# Side-chain chemistry at a nanobody interface with an ArsR family regulator

A site that mixes nonpolar helical surfaces with charged loop residues poses two problems: a binder must cover the hydrocarbon while leaving polar groups either solvated or paired. Here the site belongs to an ArsR family transcriptional regulator from Epsilonproteobacteria, and the binder is a nanobody. All structures are computed models, and the binding outcomes are predicted from them rather than measured.

Target sequence: MDINKKVLLLAIYKKEPQEALLDVITMLEGSHLFTRKEGKKLLKELKEEDLINAAGLTVKGMVLAKNIEEEFKL

Starting nanobody: QLQLVESGGGLVQAGGSMRLSCAASGFLSNSIMGWHRQAPGKQRELVAKIVGGMTDYDDSVKGRFTISRDNTKNTVYLQMNSLKVEDTAVYYCAAGEFVGSKLRDYWGQGTQVTVSS

Here is the predicted structure of the unmutated complex.
């Protein structure tokens, strides 16, 4: 999993309940550390990998996001 | 607040090498670190980024530039080899840190790199 996909999954994990996935994409695409204009592509990939669905993070997505949070802290 | 201070810039001949340093004040856990550059008349562009053990590079610098991190010194480096005149730019260190649900960007002051033919 590349850096941008990990960052997106982690941002979805950290989002407030009232925030939509598009709000997360807009926030990340405004950061100079995120690859410009890849947010929607990466979101599609996360859905294809069963890491997110219509209800938000899947159980698989939640476990992976927690592992990424620890990896970034090391 | 997190502060970033770049050093190591200067004048170098084409084909040469240079190492930039970015010292951070404060704890950088869960921070994405990167280098941007802005050439005269161009927009600022991401050159390289690092988080954890992972790196990513702009295609224009792959194989020539290496980003690395020394967690014991809270410092990120950019090793630039095989420098070209088109690498001439102001280089900025940047950090992205999650503050709650938001990714907050921090910038250094910039350091000039000039590559002469």

Numbering is sequential along each chain, not by an antibody scheme. Each mutant alters the nanobody and is built on and compared with the running best, initially the starting design.

## CDR1 and CDR3 against the target helices

In A94W/F98V, the original Ala94 grazes target Leu33, while Phe98 rests on target Leu10, Ala11 and Lys14. Predicted affinity is essentially unchanged, and the mutant is set aside. Trp94 finds no steady partner and Val98 keeps only Leu10. Several hydrogen bonds disappear, perhaps offset by new contacts with target Leu33 and Phe72.

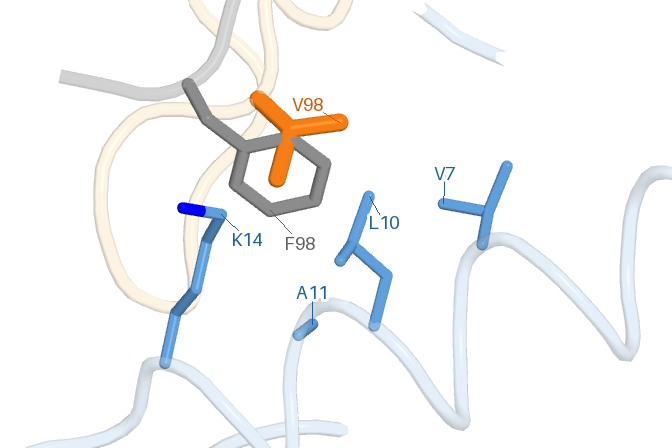
F98V beside target Leu10, Ala11 and Lys14, with the old side chain gray, the new one orange and target residues blue. Throughout, dashed lines are the polar contacts of just the one model drawn; only those that persist from model to model count as bonds in the text.

I32M/D56K replaces an isoleucine lying against target Val7 and Leu33 and an aspartate skimming target Ile3 and Asn4. Computed binding holds level, so neither change is kept. Met32 trades Val7 for target Phe72, plausibly an even nonpolar exchange, and Lys56 remains peripheral.

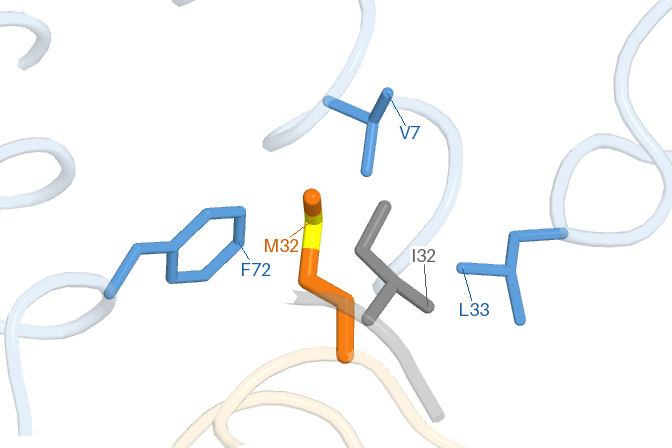
I32M with target Val7, Leu33 and Phe72.

I32W/G100W alters the same isoleucine and a glycine just reaching target Lys14. Predicted affinity falls. Both tryptophans keep the old partners, but binder His36, Lys49 and Asp105 lose hydrogen bonds to the backbone of target His32 and Leu33. The added bulk may hold that loop away.

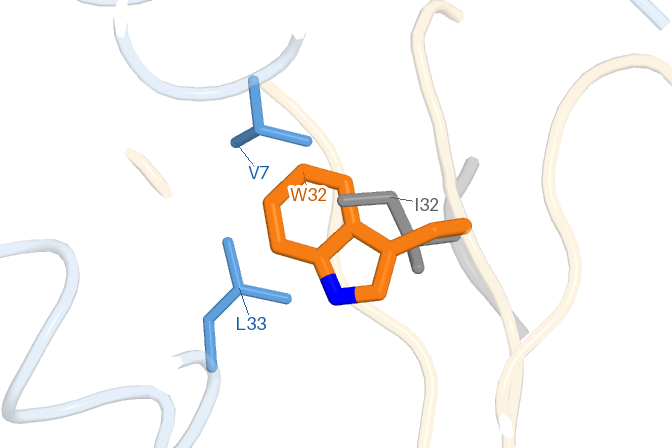
I32W with target Val7 and Leu33.

G96N/D105N changes a glycine bordering target Leu33 and an aspartate hydrogen-bonded to target Ser31 and the His32 backbone. Predicted affinity rises sharply, making this the running best. Asn96 packs against Leu33, Asn105 keeps Ser31, and binder Asp56 now engages target Ile3 and Asn4. Filling the space beside Leu33 may explain the gain, although neither change is tested alone.

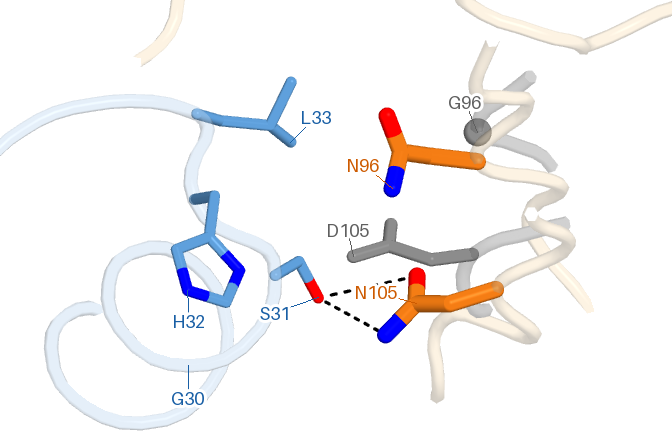
G96N and D105N with target Ser31, His32 and Leu33.

## CDR2 and the target's amino terminus

I32Y/K49N/M54K replaces Ile32 along with two CDR2 residues. Lys49 touches target Ile3 and hydrogen-bonds to Asn4 and the Leu33 backbone, while Met54 covers target Asp2, Ile3 and Lys6. Computed binding goes down steeply. No reliable pose emerges, so a cause such as asparagine's shorter reach remains conjecture.

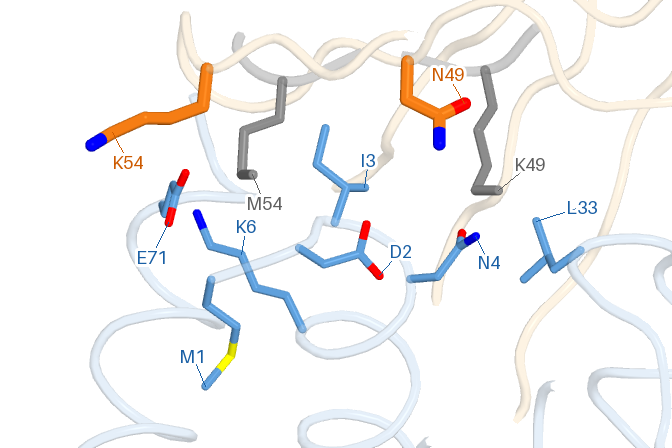
K49N and M54K with target Asp2, Ile3, Asn4, Lys6 and Leu33.

In G52R/T55N/D56V, the original Gly52 brushes target Glu71 and Phe72, Thr55 brushes target Ile3, and Asp56 contacts Ile3 and hydrogen-bonds to target Asn4. Predicted affinity is much lower. The nanobody adopts a different pose, with Arg52 forming a salt bridge to target Glu19, apparently a poor substitute for the earlier arrangement.

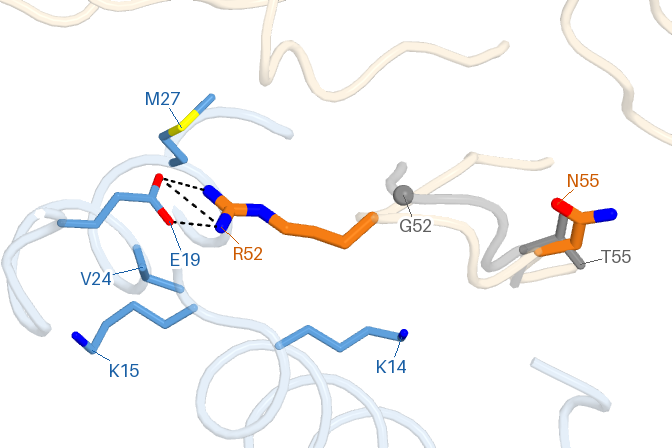
G52R and T55N near target Lys15, Glu19 and Met27, with the old binder superposed on the new pose.

K49W/D56Q removes both residues that hydrogen-bond to target Asn4. It is predicted to weaken binding greatly. Trp49 spreads over target Ile3, Asn4, Val7 and Leu33, and Gln56 bonds to the Ile3 backbone. Binder Ile32 and Asn96 lose their packing, suggesting that the indole displaces its neighbors without replacing lysine's polar bonds.

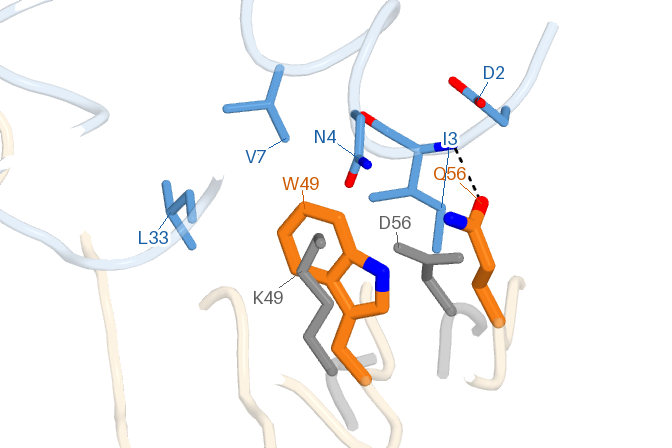
K49W and D56Q with target Ile3, Asn4, Val7 and Leu33.

## The flanks around target Met27 and Phe72

D56N/L103D changes the aspartate at target Ile3 and Asn4 and a leucine resting on target Met27. Predicted affinity falls sharply. Asn56 keeps only Ile3, Asp103 has no stable contact, and binder Lys102 loses a salt bridge to target Glu19. A carboxylate probably suits the methionine surface poorly, though the lost Asn4 bond may also matter.

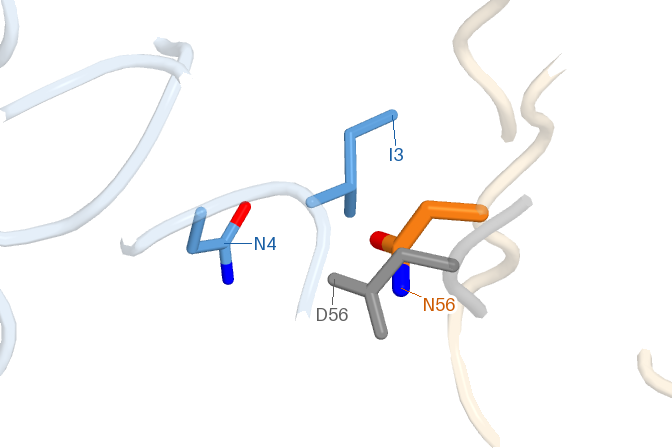
D56N with target Ile3 and Asn4.

G52L/G100K adds side chains to glycines in light contact with target Glu71 and Phe72 on one flank and Lys14 on the other. Computed binding stays about the same, leaving the running best in place. Leu52 settles against Glu71 and Phe72, while Lys100 hardly engages. Both positions seem to have room, but the extra contact brings no evident benefit.

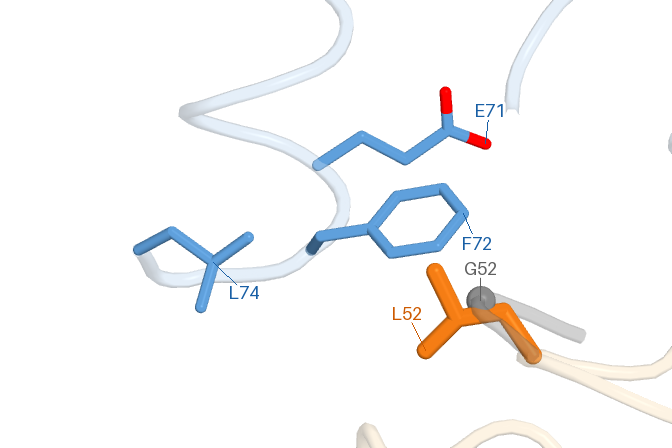
G52L with target Glu71, Phe72 and Leu74.

I32R/G100Y/S101G replaces the isoleucine on target Val7 and Leu33, the glycine near target Lys14 and a serine against target Lys15. Predicted affinity is far lower. The complex cannot be modeled with confidence, and burial of arginine's charge among nonpolar residues is only one possible cause.

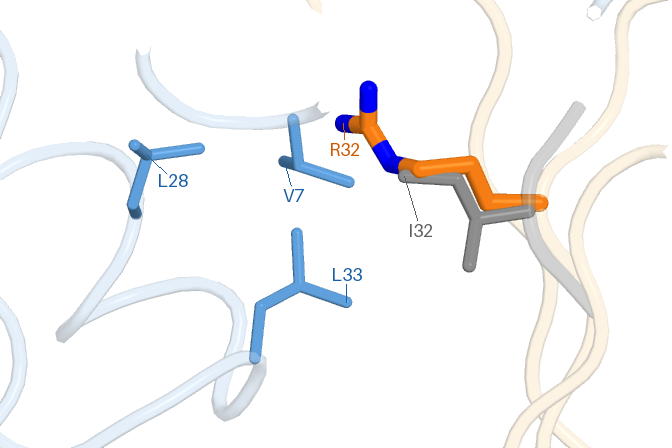
I32R near target Val7, Leu28 and Leu33, with the mutant superposed on the earlier design's pose.

M54Y/L103I/N105D alters the methionine over target Asp2, Ile3 and Lys6, the leucine on target Met27 and the asparagine bonded to target Ser31. Computed binding goes up, and all three changes carry forward. Tyr54 gives up Asp2 but reaches target Phe72 and hydrogen-bonds to Glu71, while Ile103 and Asp105 keep the existing partners. The gain could reflect either the ring's reach or subtler fitting in CDR3.

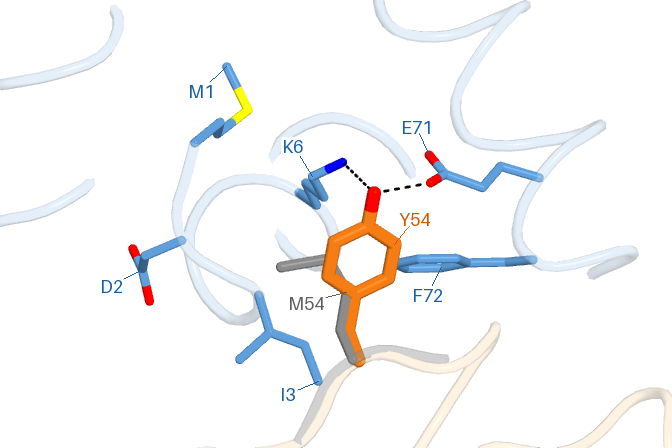
M54Y with target Asp2, Ile3, Lys6, Glu71 and Phe72.

## The target's chain ends and the surface around Leu33

S31K changes the binder's own Ser31, which lies at the fringe of target Leu74. Predicted affinity is higher, and the lysine joins the running best. It makes equally little contact, although binder Phe98 regains target Leu10, lost in the preceding step. The local contacts do not explain the improvement.

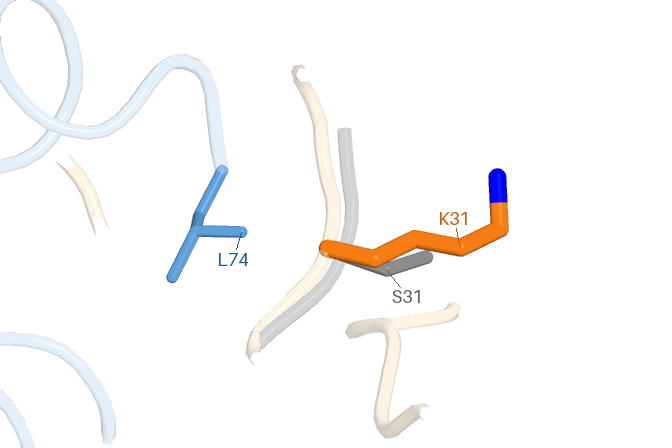
S31K beside target Leu74.

In I32L/Y54I/S101T, the original Ile32 touches target Val7, Leu33 and Leu74, and Ser101 touches target Lys15. Tyr54 spans target Ile3 and Phe72 and bonds to Lys6 and Glu71. The mutant is predicted to weaken binding. Leu32 retains only Leu33 and Ile54 only Ile3, losses that probably outweigh Thr101's added contact with target Lys14 and Glu16.

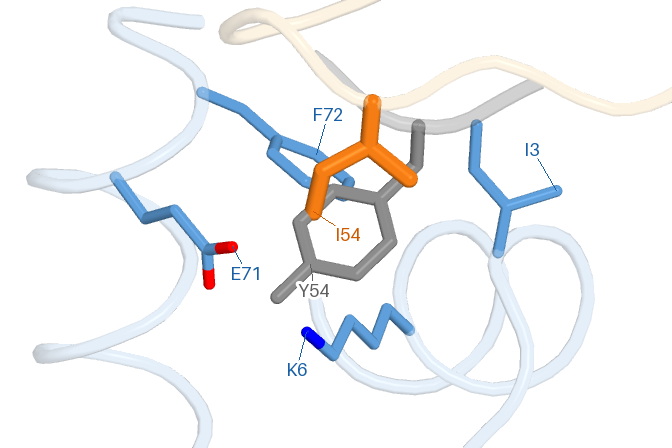
Y54I with target Ile3, Lys6, Glu71 and Phe72.

K31I/N96Y exchanges the lysine near target Leu74 and the asparagine against target Leu33. Predicted affinity falls steeply. Tyr96 keeps Leu33 and bonds to the target Ser31 backbone, but binder Ile32 and Val51 lose Leu74. The ring may shift the interface, and removing the favorable lysine probably contributes.

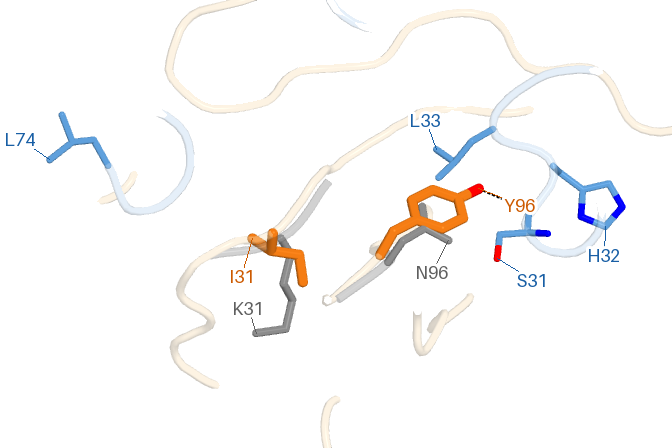
N96Y and K31I with target Ser31, His32, Leu33 and Leu74.

D56R/D105S replaces the aspartates hydrogen-bonded to target Asn4 and Ser31, respectively. Computed binding scarcely moves, and both aspartates stay. Arg56 forms salt bridges with target Asp2 and Glu38, whereas Ser105 nearly disengages, so gain and loss may cancel.

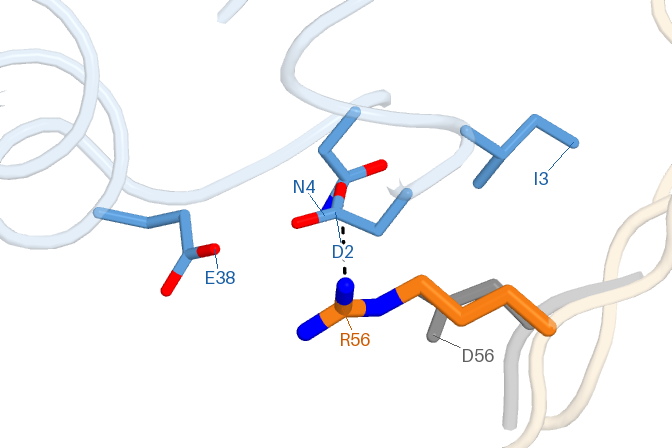
D56R with target Asp2, Ile3, Asn4 and Glu38.

L28I/Y54M changes a leucine with no steady target contact and the tyrosine engaging target Ile3, Lys6, Glu71 and Phe72. Predicted affinity rises, giving a new running best. Ile28 also lacks a steady partner, while Met54 lies across target Asp2, Ile3, Lys6 and Phe72. Tyrosine's hydrogen bonds thus appear dispensable, although the gain could come indirectly from Ile28.

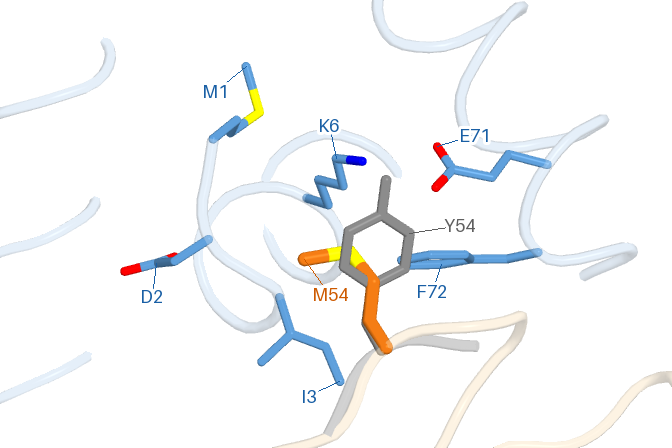
Y54M with target Asp2, Ile3, Lys6, Glu71 and Phe72.

I103Y replaces an isoleucine now resting on target Met27 and Leu28. Computed binding goes down. Tyr103 keeps both and adds target Val7 and Ser31, but binder Ile32 and Lys49 lose their hold on target Leu33, and Val51 loses target Leu74. The larger ring seems to gain contacts at its neighbors' expense.

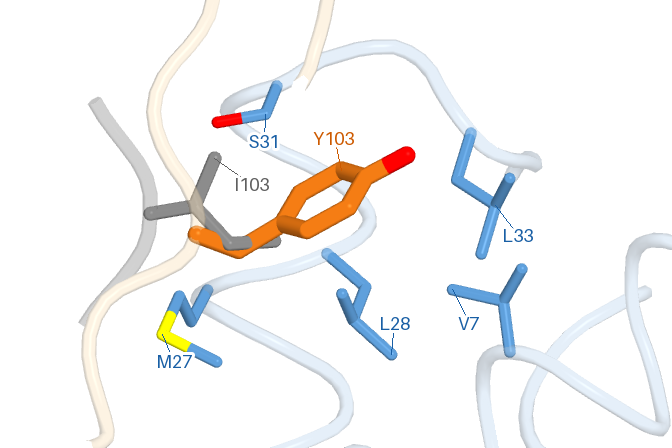
I103Y with target Val7, Met27, Leu28, Ser31 and Leu33.

## The interface as a whole

The best design overall differs from the start by L28I/S31K/G96N/L103I. Its predicted affinity is far higher, and its interface is modeled with confidence.

Final nanobody: QLQLVESGGGLVQAGGSMRLSCAASGFISNKIMGWHRQAPGKQRELVAKIVGGMTDYDDSVKGRFTISRDNTKNTVYLQMNSLKVEDTAVYYCAANEFVGSKIRDYWGQGTQVTVSS

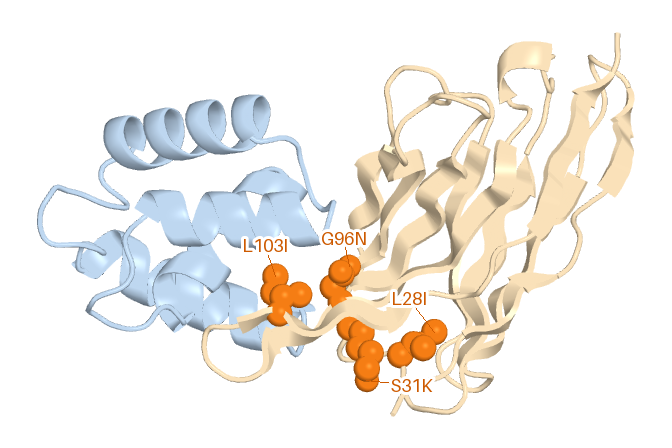
The final complex, with the target pale blue, the binder pale orange and side chains that differ from the start as orange spheres.

The predictions favor a nonpolar core, with binder Ile32 on target Val7, Leu33 and Leu74, and binder Val51 and Met54 across target Ile3 and Phe72. Position 54 appears to suit a long side chain, either methionine or tyrosine. In CDR3, the favored design places a compact Asn96 against target Leu33 and an aliphatic Ile103 on target Met27 and Leu28. Binder Phe98 covers the surface around target Leu10, though valine is tolerated there alongside A94W.

Among polar residues, the models favor binder Lys31 at the rim and Lys49 linking target Asn4 to the Leu33 backbone. Binder Asp56 and Asp105 supply further hydrogen bonds, but can be exchanged together for arginine and serine. Large rings at binder positions 32, 49, 96 and 103, and charges at 32 or 103, accompany lower predicted affinity and are best avoided, although most of that evidence comes from combined changes.